# Minibinder design against the flagellar secretion chaperone FliS

The binder covered a mostly helical surface of FliS, a flagellar secretion chaperone from Bacillota, where exposed leucines and isoleucines lay among charged and polar side chains. All structures and changes in binding described here were computer predictions, and none was measured in an experiment.

Target sequence: MISNNPYGQYKENTVYTASSEELTLMLYNGLVKFLMQAQIALNENNIEKSNTAIIKAQNIVAEFRGTLDMNYEIAEQLDLLYDYMYRQLLEANIKKDVSIVEEVLVMAKELRNTWEQAMKIARQKNKTAKSG

Starting design: NDLLEFLFEYLAEFVEKSKEELKRRLREDGDDDEEAEEIVKEVQERAEFDIRFLRDYLREEGDDDEELIEEAIEIAVNLFRLLIRVIYAQLRQ

Predicted structure:
């Protein structure tokens, strides 16, 4: 006897049914989080925490680069963005320069917002909702 | 999905055209930083205007409602601005 899905069985399916789009958004959320942690750590002069946070952010950027589908015409331009972010983070870590982290953080937030909007369009059913 | 794929095809073309124009104009008039920043802004504004003209094409073509079309256009414009900013930074190295 199987229960109705309207009764909120959605929690049990989160791990198995998260779409690739939802996983991508979760990765963007993580990227923003680690960049904010790097910003805080640099402002506190905590070199160990800033190094760890920057490396975690770079790993997410590398993951995005590794999953690009080069059959899409925009993939080269997106790779240009990701390559720039990765190299800027390397420089920020070497120089302990919080202003570079802040630049990358702005870019990451803009990319996250763009992906969130793209997910709404791809679903069409939600029609980007009547939400406010 | 089809709406975004269409726009991404055109976005790649807009980026390539703008990159070549940016290179040429920076060589001609971009000796000081203030003029170079003005050139970047002009290139961005011209391409953004052209990208927004796709709105009329999409309205004529499609079943998509106007709110979805406007959101997709804004996605394309936002990506374009980011890409040109990075290209400009690399040209100034």
């Amino acid at each position: 006897m199987i229960s109705n899905n309207p009764y909120g069985q959605y929690k049990e399916n989160t791990v198995y049914t998260a779409s690739s789009e939802e996983l991508t958004l979760m990765l963007y959320n993580g990227l923003v989080k680690f960049l904010m942690q790097a910003q805080i750590a640099l402002n506190e002069n905590n070199i160990e925490k800033s190094n760890t946070a920057i490396i975690k952010a770079q790993n997410i950027v590398a993951e995005f680069r590794g999953t690009l589908d080069m059959n899409y015409e925009i993939a080269e331009q997106l790779d240009l963005l990701y390559d720039y972010m990765y190299r800027q983070l390397l420089e920020a870590n070497i120089k302990k320069d919080v202003s570079i982290v802040e630049e990358v953080l702005v870019m990451a937030k803009e990319l996250r917002n763009t992906w969130e909007q793209a997910m709404k369009i791809a679903r069409q059913k939600n029609k980007t909702a009547k939400s406010g | 999905n089809d709406l975004l794929e269409f726009l991404f095809e055109y976005l790649a073309e807009f980026v390539e055209k703008s990159k070549e124009e940016l290179k040429r104009r920076l060589r001609e008039d971009g000796d000081d930083d203030e003029e170079a920043e003005e050139i970047v802004k002009e290139v961005q504004e011209r391409a953004e205007f052209d990208i927004r003209f796709l709105r009329d094409y999409l309205r004529e073509e499609g079943d998509d409602d106007e709110e979805l079309i406007e959101e997709a256009i804004e996605i394309a414009v936002n990506l374009f601005r980011l890409l040109i900013r990075v290209i400009y930074a690399q040209l100034r190295q």

The 93-residue binder initially laid helix 1 against FliS Glu73, Ile74 and Gln77, while helix 3 ran from FliS Ile121 to Tyr84. A script chose substitutions and applied them to the template, meaning the best design at that point. All substitutions were in the binder, and target residues are marked "FliS".

## Helix 3 and its surroundings

Trial 1 combined F8M in helix 1, where Phe8 rested on FliS Ile74, with A89L in helix 3, where Ala89 met FliS Tyr84. The variant scored below the starting design and was dropped. It had no reliable predicted placement on the target. Losing the aromatic ring or crowding the tyrosine could have been responsible, but the two were not tested separately.

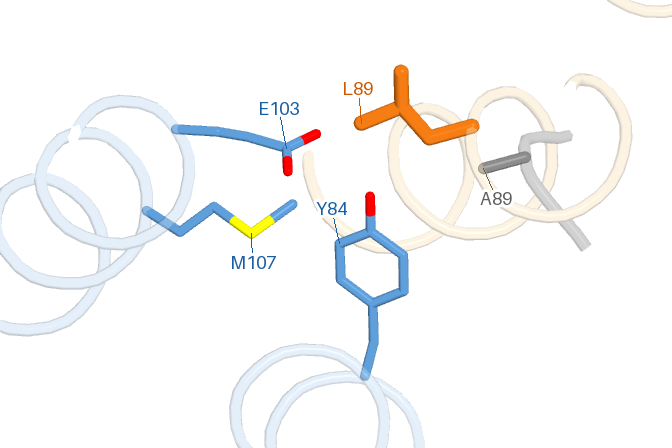
A89L near FliS Tyr84, Glu103 and Met107, with the old side chain gray, the new one orange and target residues blue. In every panel, a dashed line is a polar contact in that particular model; the text counts only contacts that most of the models share.

Trial 2 made E71Y at a helix 3 position touching FliS Ile121. The prediction was essentially unchanged, and the template stayed. Tyr71 reached FliS Lys120 as well as Ile121, and the binder's Glu16 gained a hydrogen bond to FliS Gln77. The extra contact apparently added little.

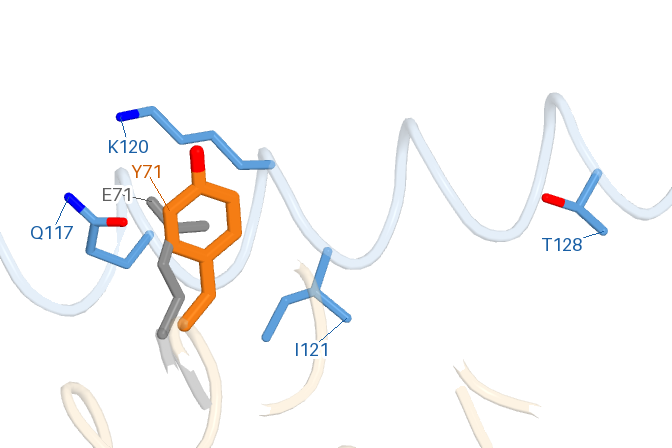
E71Y with FliS Gln117, Lys120, Ile121 and Thr128.

Trial 3 introduced I75V, shortening a helix 3 side chain that lay against FliS Gln117, Ala118 and Ile121. This came out ahead in the prediction and became the template. Val75 sat against FliS Thr114 and Gln117, and the binder's Asp64 now met FliS Lys125. Removing one carbon may have let the helix settle more comfortably while keeping a hydrophobic contact.

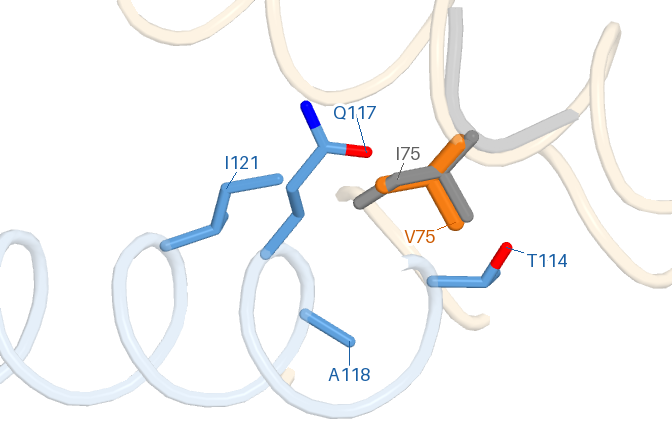
I75V among FliS Thr114, Gln117, Ala118 and Ile121.

Trial 4 tested D29A in helix 1, at a position with no persistent target contact. It scored above the template and was kept. Ala29 made no lasting contact either, so the interface did not explain the gain. Alanine generally suits a helix better than aspartate, which may have helped the binder's own fold.

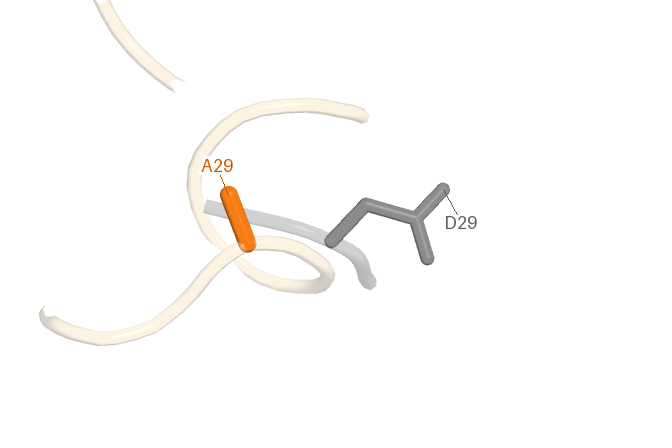
D29A, with no target residue close enough to be drawn.

## The hydrophobic middle of the interface

Trial 5 paired L82I and V86G in helix 3. Leu82 had contacted FliS Leu81, Met107, Glu110 and Leu111, and Val86 had covered FliS Leu80, Leu81, Tyr84 and Met107. The pair came out ahead and was carried forward. Ile82 retained FliS Glu110 and Leu111, while Gly86 only grazed FliS Leu81 and Met107. Elsewhere, Leu83 reached FliS Ile74 and Leu78, and Gln93 hydrogen-bonded to FliS Gln88. Reduced bulk may have allowed a closer approach, although neither substitution could be credited alone.

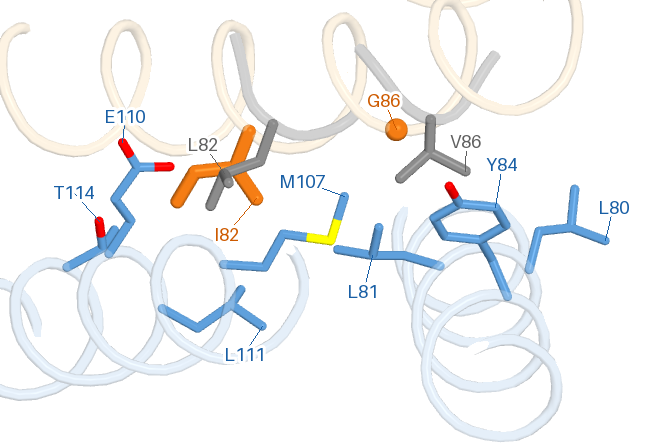
L82I and V86G facing FliS Leu80, Leu81, Tyr84, Met107, Glu110, Leu111 and Thr114.

Trial 6 applied L79R and I82N to the same helix. Leu79 had lightly touched FliS Ile74, Leu78, Leu111 and Thr114, and Ile82 had sat against FliS Glu110 and Leu111. The result scored far below the template and was discarded. The prediction no longer settled on a dependable binding position. A charge and a polar amide were probably poor partners for this largely nonpolar patch, where they would give up water with little in return.

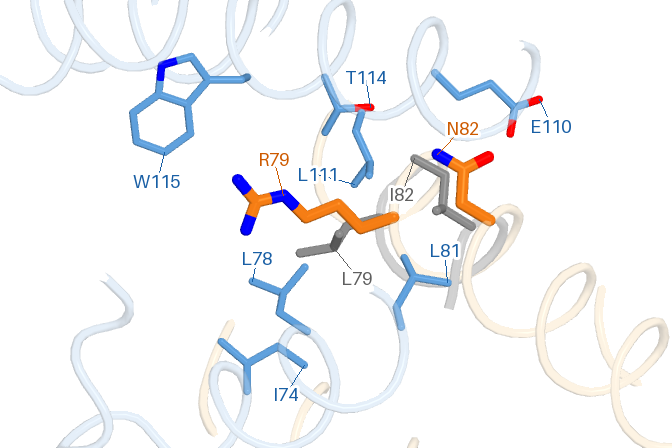
L79R and I82N overlaid on the template's pose, with FliS Ile74, Leu78, Leu81, Glu110, Leu111, Thr114 and Trp115.

## The surface around FliS Gln77 and Tyr84

Trial 7 brought together K19R, Y57E and A89K. Lys19 in helix 1 and Tyr57 in helix 2 had no regular target partner, while Ala89 touched FliS Tyr84. The combination scored above the template and replaced it. Arg19 formed a hydrogen bond to FliS Gln77, Lys89 stayed against the tyrosine, and Glu57 remained out of contact. Leu83 lost its contact with FliS Ile74. The arginine's new bond was a plausible contributor, though it was not isolated.

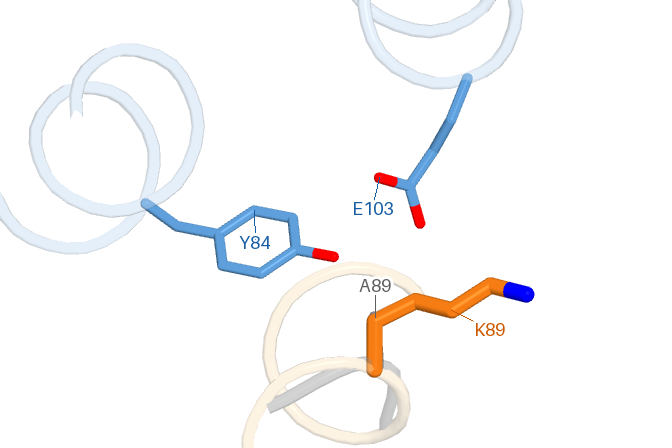
A89K beside FliS Tyr84 and Glu103.

Trial 8 joined L11V in helix 1 to Q90D in helix 3. Leu11 had leaned on FliS Ile74, and Gln90 on FliS Tyr84. This variant came out ahead in the prediction and was adopted. Both contacts survived, Asp90 added a salt bridge to FliS Arg87, and Leu79 closed onto FliS Ile74. The complementary charge, the adjusted packing or both may have helped.

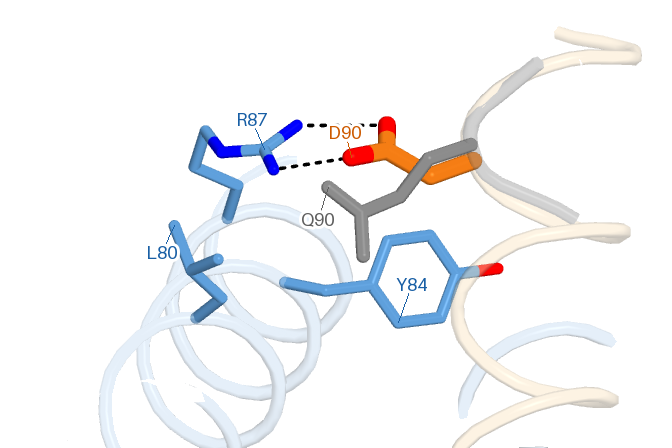
Q90D near FliS Leu80, Tyr84 and Arg87.

## Charged positions and neighboring packing

Trial 9 combined E13N and D64E. Glu13 in helix 1 had no stable target contact, whereas Asp64, in a loop, formed a salt bridge with FliS Lys125. The variant scored level with the template and was not retained. Asn13 brushed FliS Glu73, Glu64 preserved the bridge, and Val75 lost a contact it had by then made with FliS Ile121. Either acid seemed able to reach the flexible lysine.

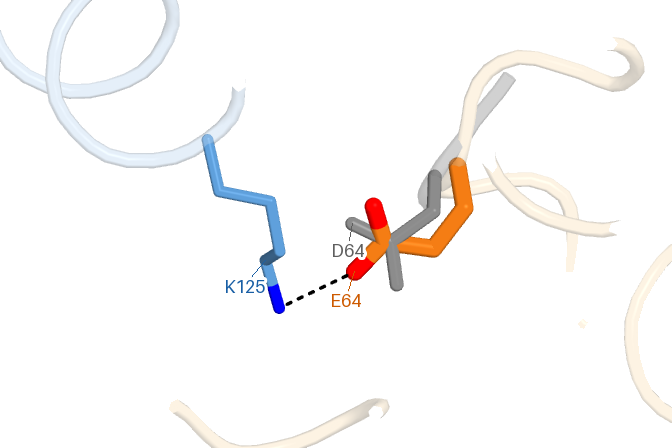
D64E next to FliS Lys125.

Trial 10 made I82R and R85K in helix 3. Ile82 had contacted FliS Glu110 and Leu111, while Arg85 had no consistent partner in this template. The pair fell far behind in the prediction and was rejected. Arg82 touched FliS Glu110 without forming a salt bridge and lost FliS Leu111, and Lys85 found no partner. Together with trial 6, this suggested that position 82 needed a hydrophobic side chain despite the nearby acid, although both trials included another substitution.

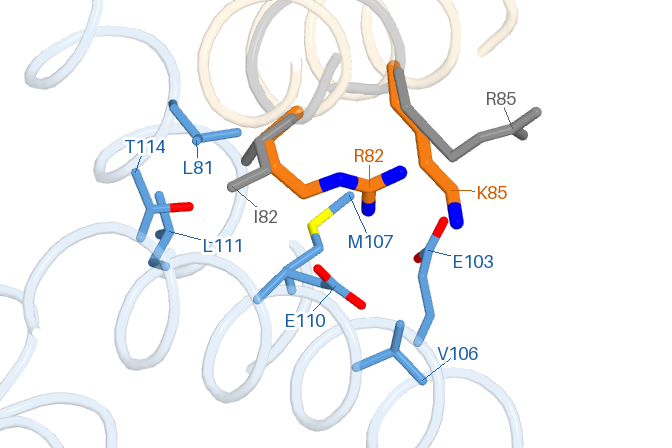
I82R and R85K with FliS Leu81, Glu103, Val106, Met107, Glu110, Leu111 and Thr114.

Trial 11 tested E13R, D33E and L68V. Neither Glu13 nor Asp33, in helix 2, regularly met the target, but Leu68 in helix 3 lay across FliS Ile121, Gln124 and Lys125. The outcome was about even, leaving the template in place. Arg13 only skimmed FliS Glu73, Glu33 stayed out of contact, and Val68 kept just FliS Lys125. Packing at this end may have been dispensable, or its loss may have been offset.

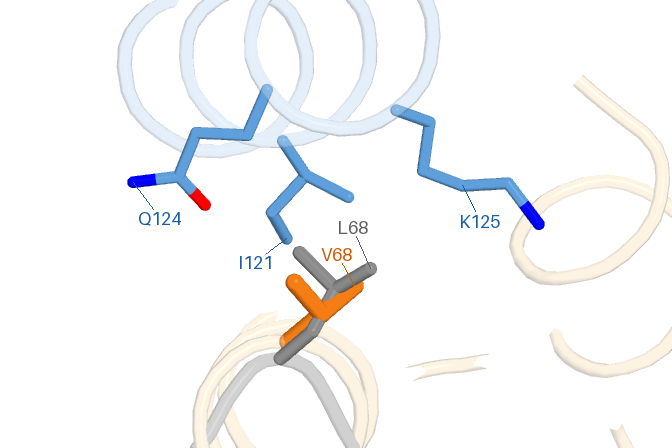
L68V beside FliS Ile121, Gln124 and Lys125.

## Helix 1 and its neighbors on helix 3

Trial 12 paired V15Y, at a helix 1 contact with FliS Gln77, and E71L, at a helix 3 contact with FliS Ile121. It scored well below the template and was set aside. Tyr15 still met FliS Gln77, but Arg19 lost its hydrogen bond to that residue. Leu71 contacted FliS Gln117, Lys120 and Ile121, and Leu83 regained FliS Ile74. Since position 71 had tolerated tyrosine earlier, crowding at position 15 was the likelier cause, though unproven.

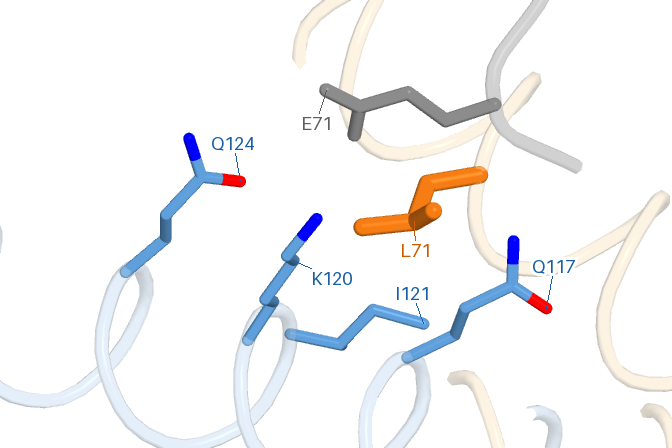
E71L with FliS Gln117, Lys120, Ile121 and Gln124.

Trial 13 combined D2R, at the start of helix 1, with D64E. Both aspartates had formed salt bridges with FliS Lys125. The variant came out neither ahead nor behind and was not kept. Arg2 had no lasting contact, Glu64 maintained its bridge, and Glu13 lay near the like-charged FliS Glu73. The remaining acid was perhaps sufficient for the lysine.

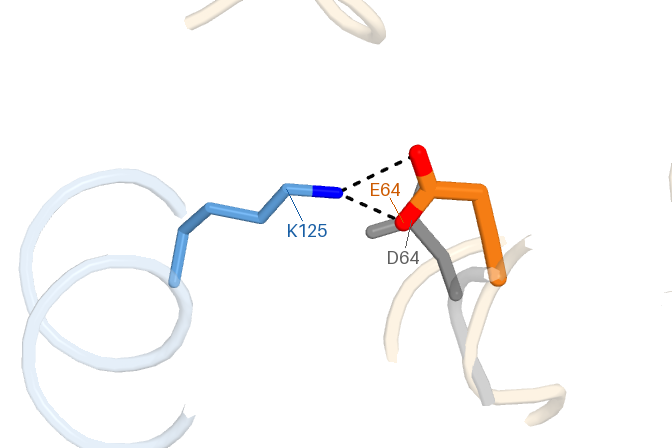
D64E and FliS Lys125.

Trial 14 introduced E5R in helix 1 and A72S in helix 3, where the old residues had only glanced FliS Tyr72 and Ile121, respectively. It scored about the same, so the template stood. Arg5 settled against FliS Tyr72, while Ser72 remained a marginal contact. Leu3 reached FliS Ile121, Leu4 reached FliS Ala122, and Asp63 took over the bridge to FliS Lys125 from Asp64. These peripheral contacts appeared to rearrange with little net effect.

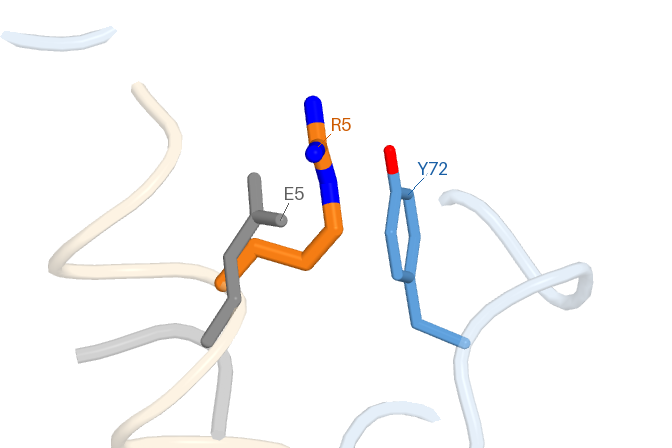
E5R beside FliS Tyr72.

Trial 15 made E13R and V15A in helix 1. Glu13 had lacked a steady partner, and Val15 had rested on FliS Gln77. The pair came out ahead and became the template. Arg13 formed a salt bridge with FliS Glu73, and Ala15 still touched FliS Gln77. Arg85 recovered the bridge to FliS Glu110 seen in the starting design, while Leu83 lost FliS Leu78. E13R had brought neither a bridge nor a net gain in trial 11, so the smaller residue at 15 may have helped bring the arginine into range.

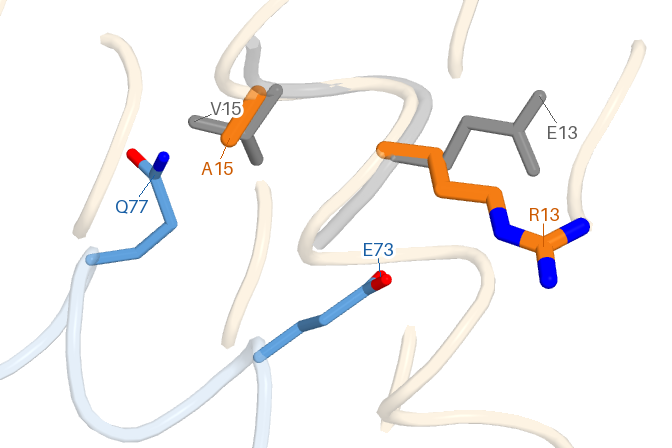
E13R and V15A facing FliS Glu73 and Gln77.

Trial 16 combined E16S in helix 1 with L83G in helix 3. Glu16 had hydrogen-bonded to FliS Gln77, and Leu83 had pressed against FliS Gln77 and Leu81. The variant scored far below the template and was abandoned. Ser16 only grazed FliS Glu73 and Gln77, and Gly83 lost steady contact. Phe8 and Val11 came away from FliS Ile74, and Arg13 lost its bridge. New contacts of Leu4 with FliS Ala122, Val75 with FliS Ala118 and Lys89 with FliS Glu103 did not compensate. Stripping both partners from FliS Gln77 probably loosened helix 1 as well as the central packing.

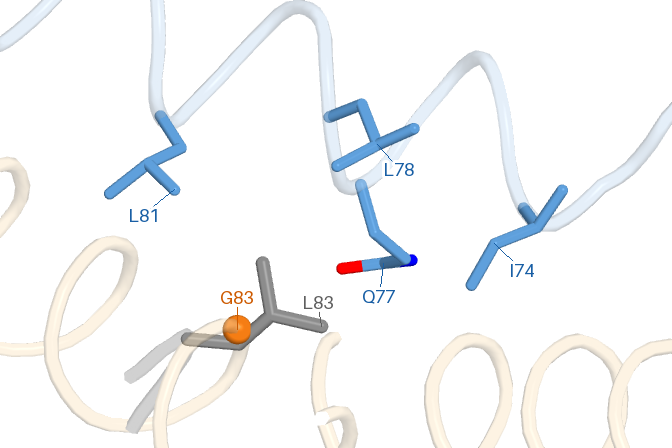
L83G with FliS Ile74, Gln77, Leu78 and Leu81.

Trial 17 tested L3I and L4F in helix 1. Leu3 had brushed FliS Lys125, and Leu4 had covered FliS Ala118 and Ile121. The prediction hardly moved, and the template was retained. Ile3 met the lysine more fully, and Phe4 kept the leucine's partners. Glu5 gained FliS Tyr72, Val75 exchanged FliS Ile121 for Ala118, and Leu68 lost FliS Gln124. This end seemed to accept different hydrophobic shapes.

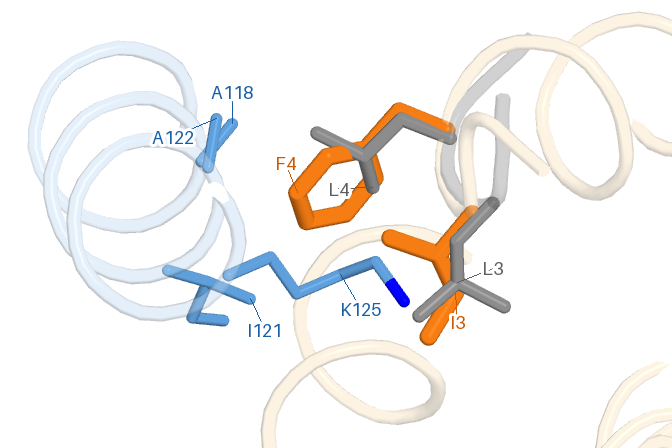
L3I and L4F near FliS Ala118, Ile121, Ala122 and Lys125.

## The complete interface

The best design came from trial 15 and carried L11V, E13R, V15A, K19R, D29A, Y57E, I75V, L82I, V86G, A89K and Q90D. It scored far above the starting design, with a confidently predicted interface.

Final design: NDLLEFLFEYVARFAEKSREELKRRLREAGDDDEEAEEIVKEVQERAEFDIRFLRDELREEGDDDEELIEEAIEVAVNLFRILIRGIYKDLRQ

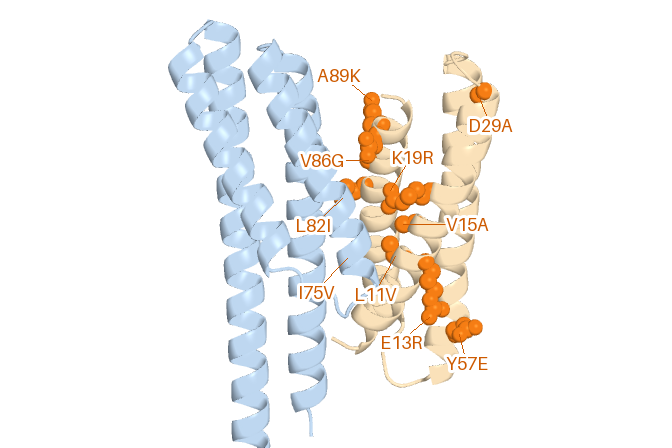
The final complex, with FliS pale blue, the binder pale orange and side chains that differ from the start as orange spheres.

The predictions favored a hydrophobic center, with binder positions 8, 11 and 79 on FliS Ile74, Ile82 on FliS Leu111, and Leu83 on FliS Leu81. Small residues suited positions 15, 75 and 86, although only I75V was tested alone among them. Around the center, the favored design placed Glu16 and Arg19 at FliS Gln77 and matched the target's charges: Arg13 to FliS Glu73, Arg85 to FliS Glu110, Asp90 to FliS Arg87, and an acid near position 64 to FliS Lys125. The end near FliS Ile121 tolerated variation, but added contact there brought no predicted gain.

The substitutions to avoid, judging from variants that each carried two, were polar or charged residues at 79 and 82, a bulky ring at 15, and the combined loss of the long side chains at 16 and 83.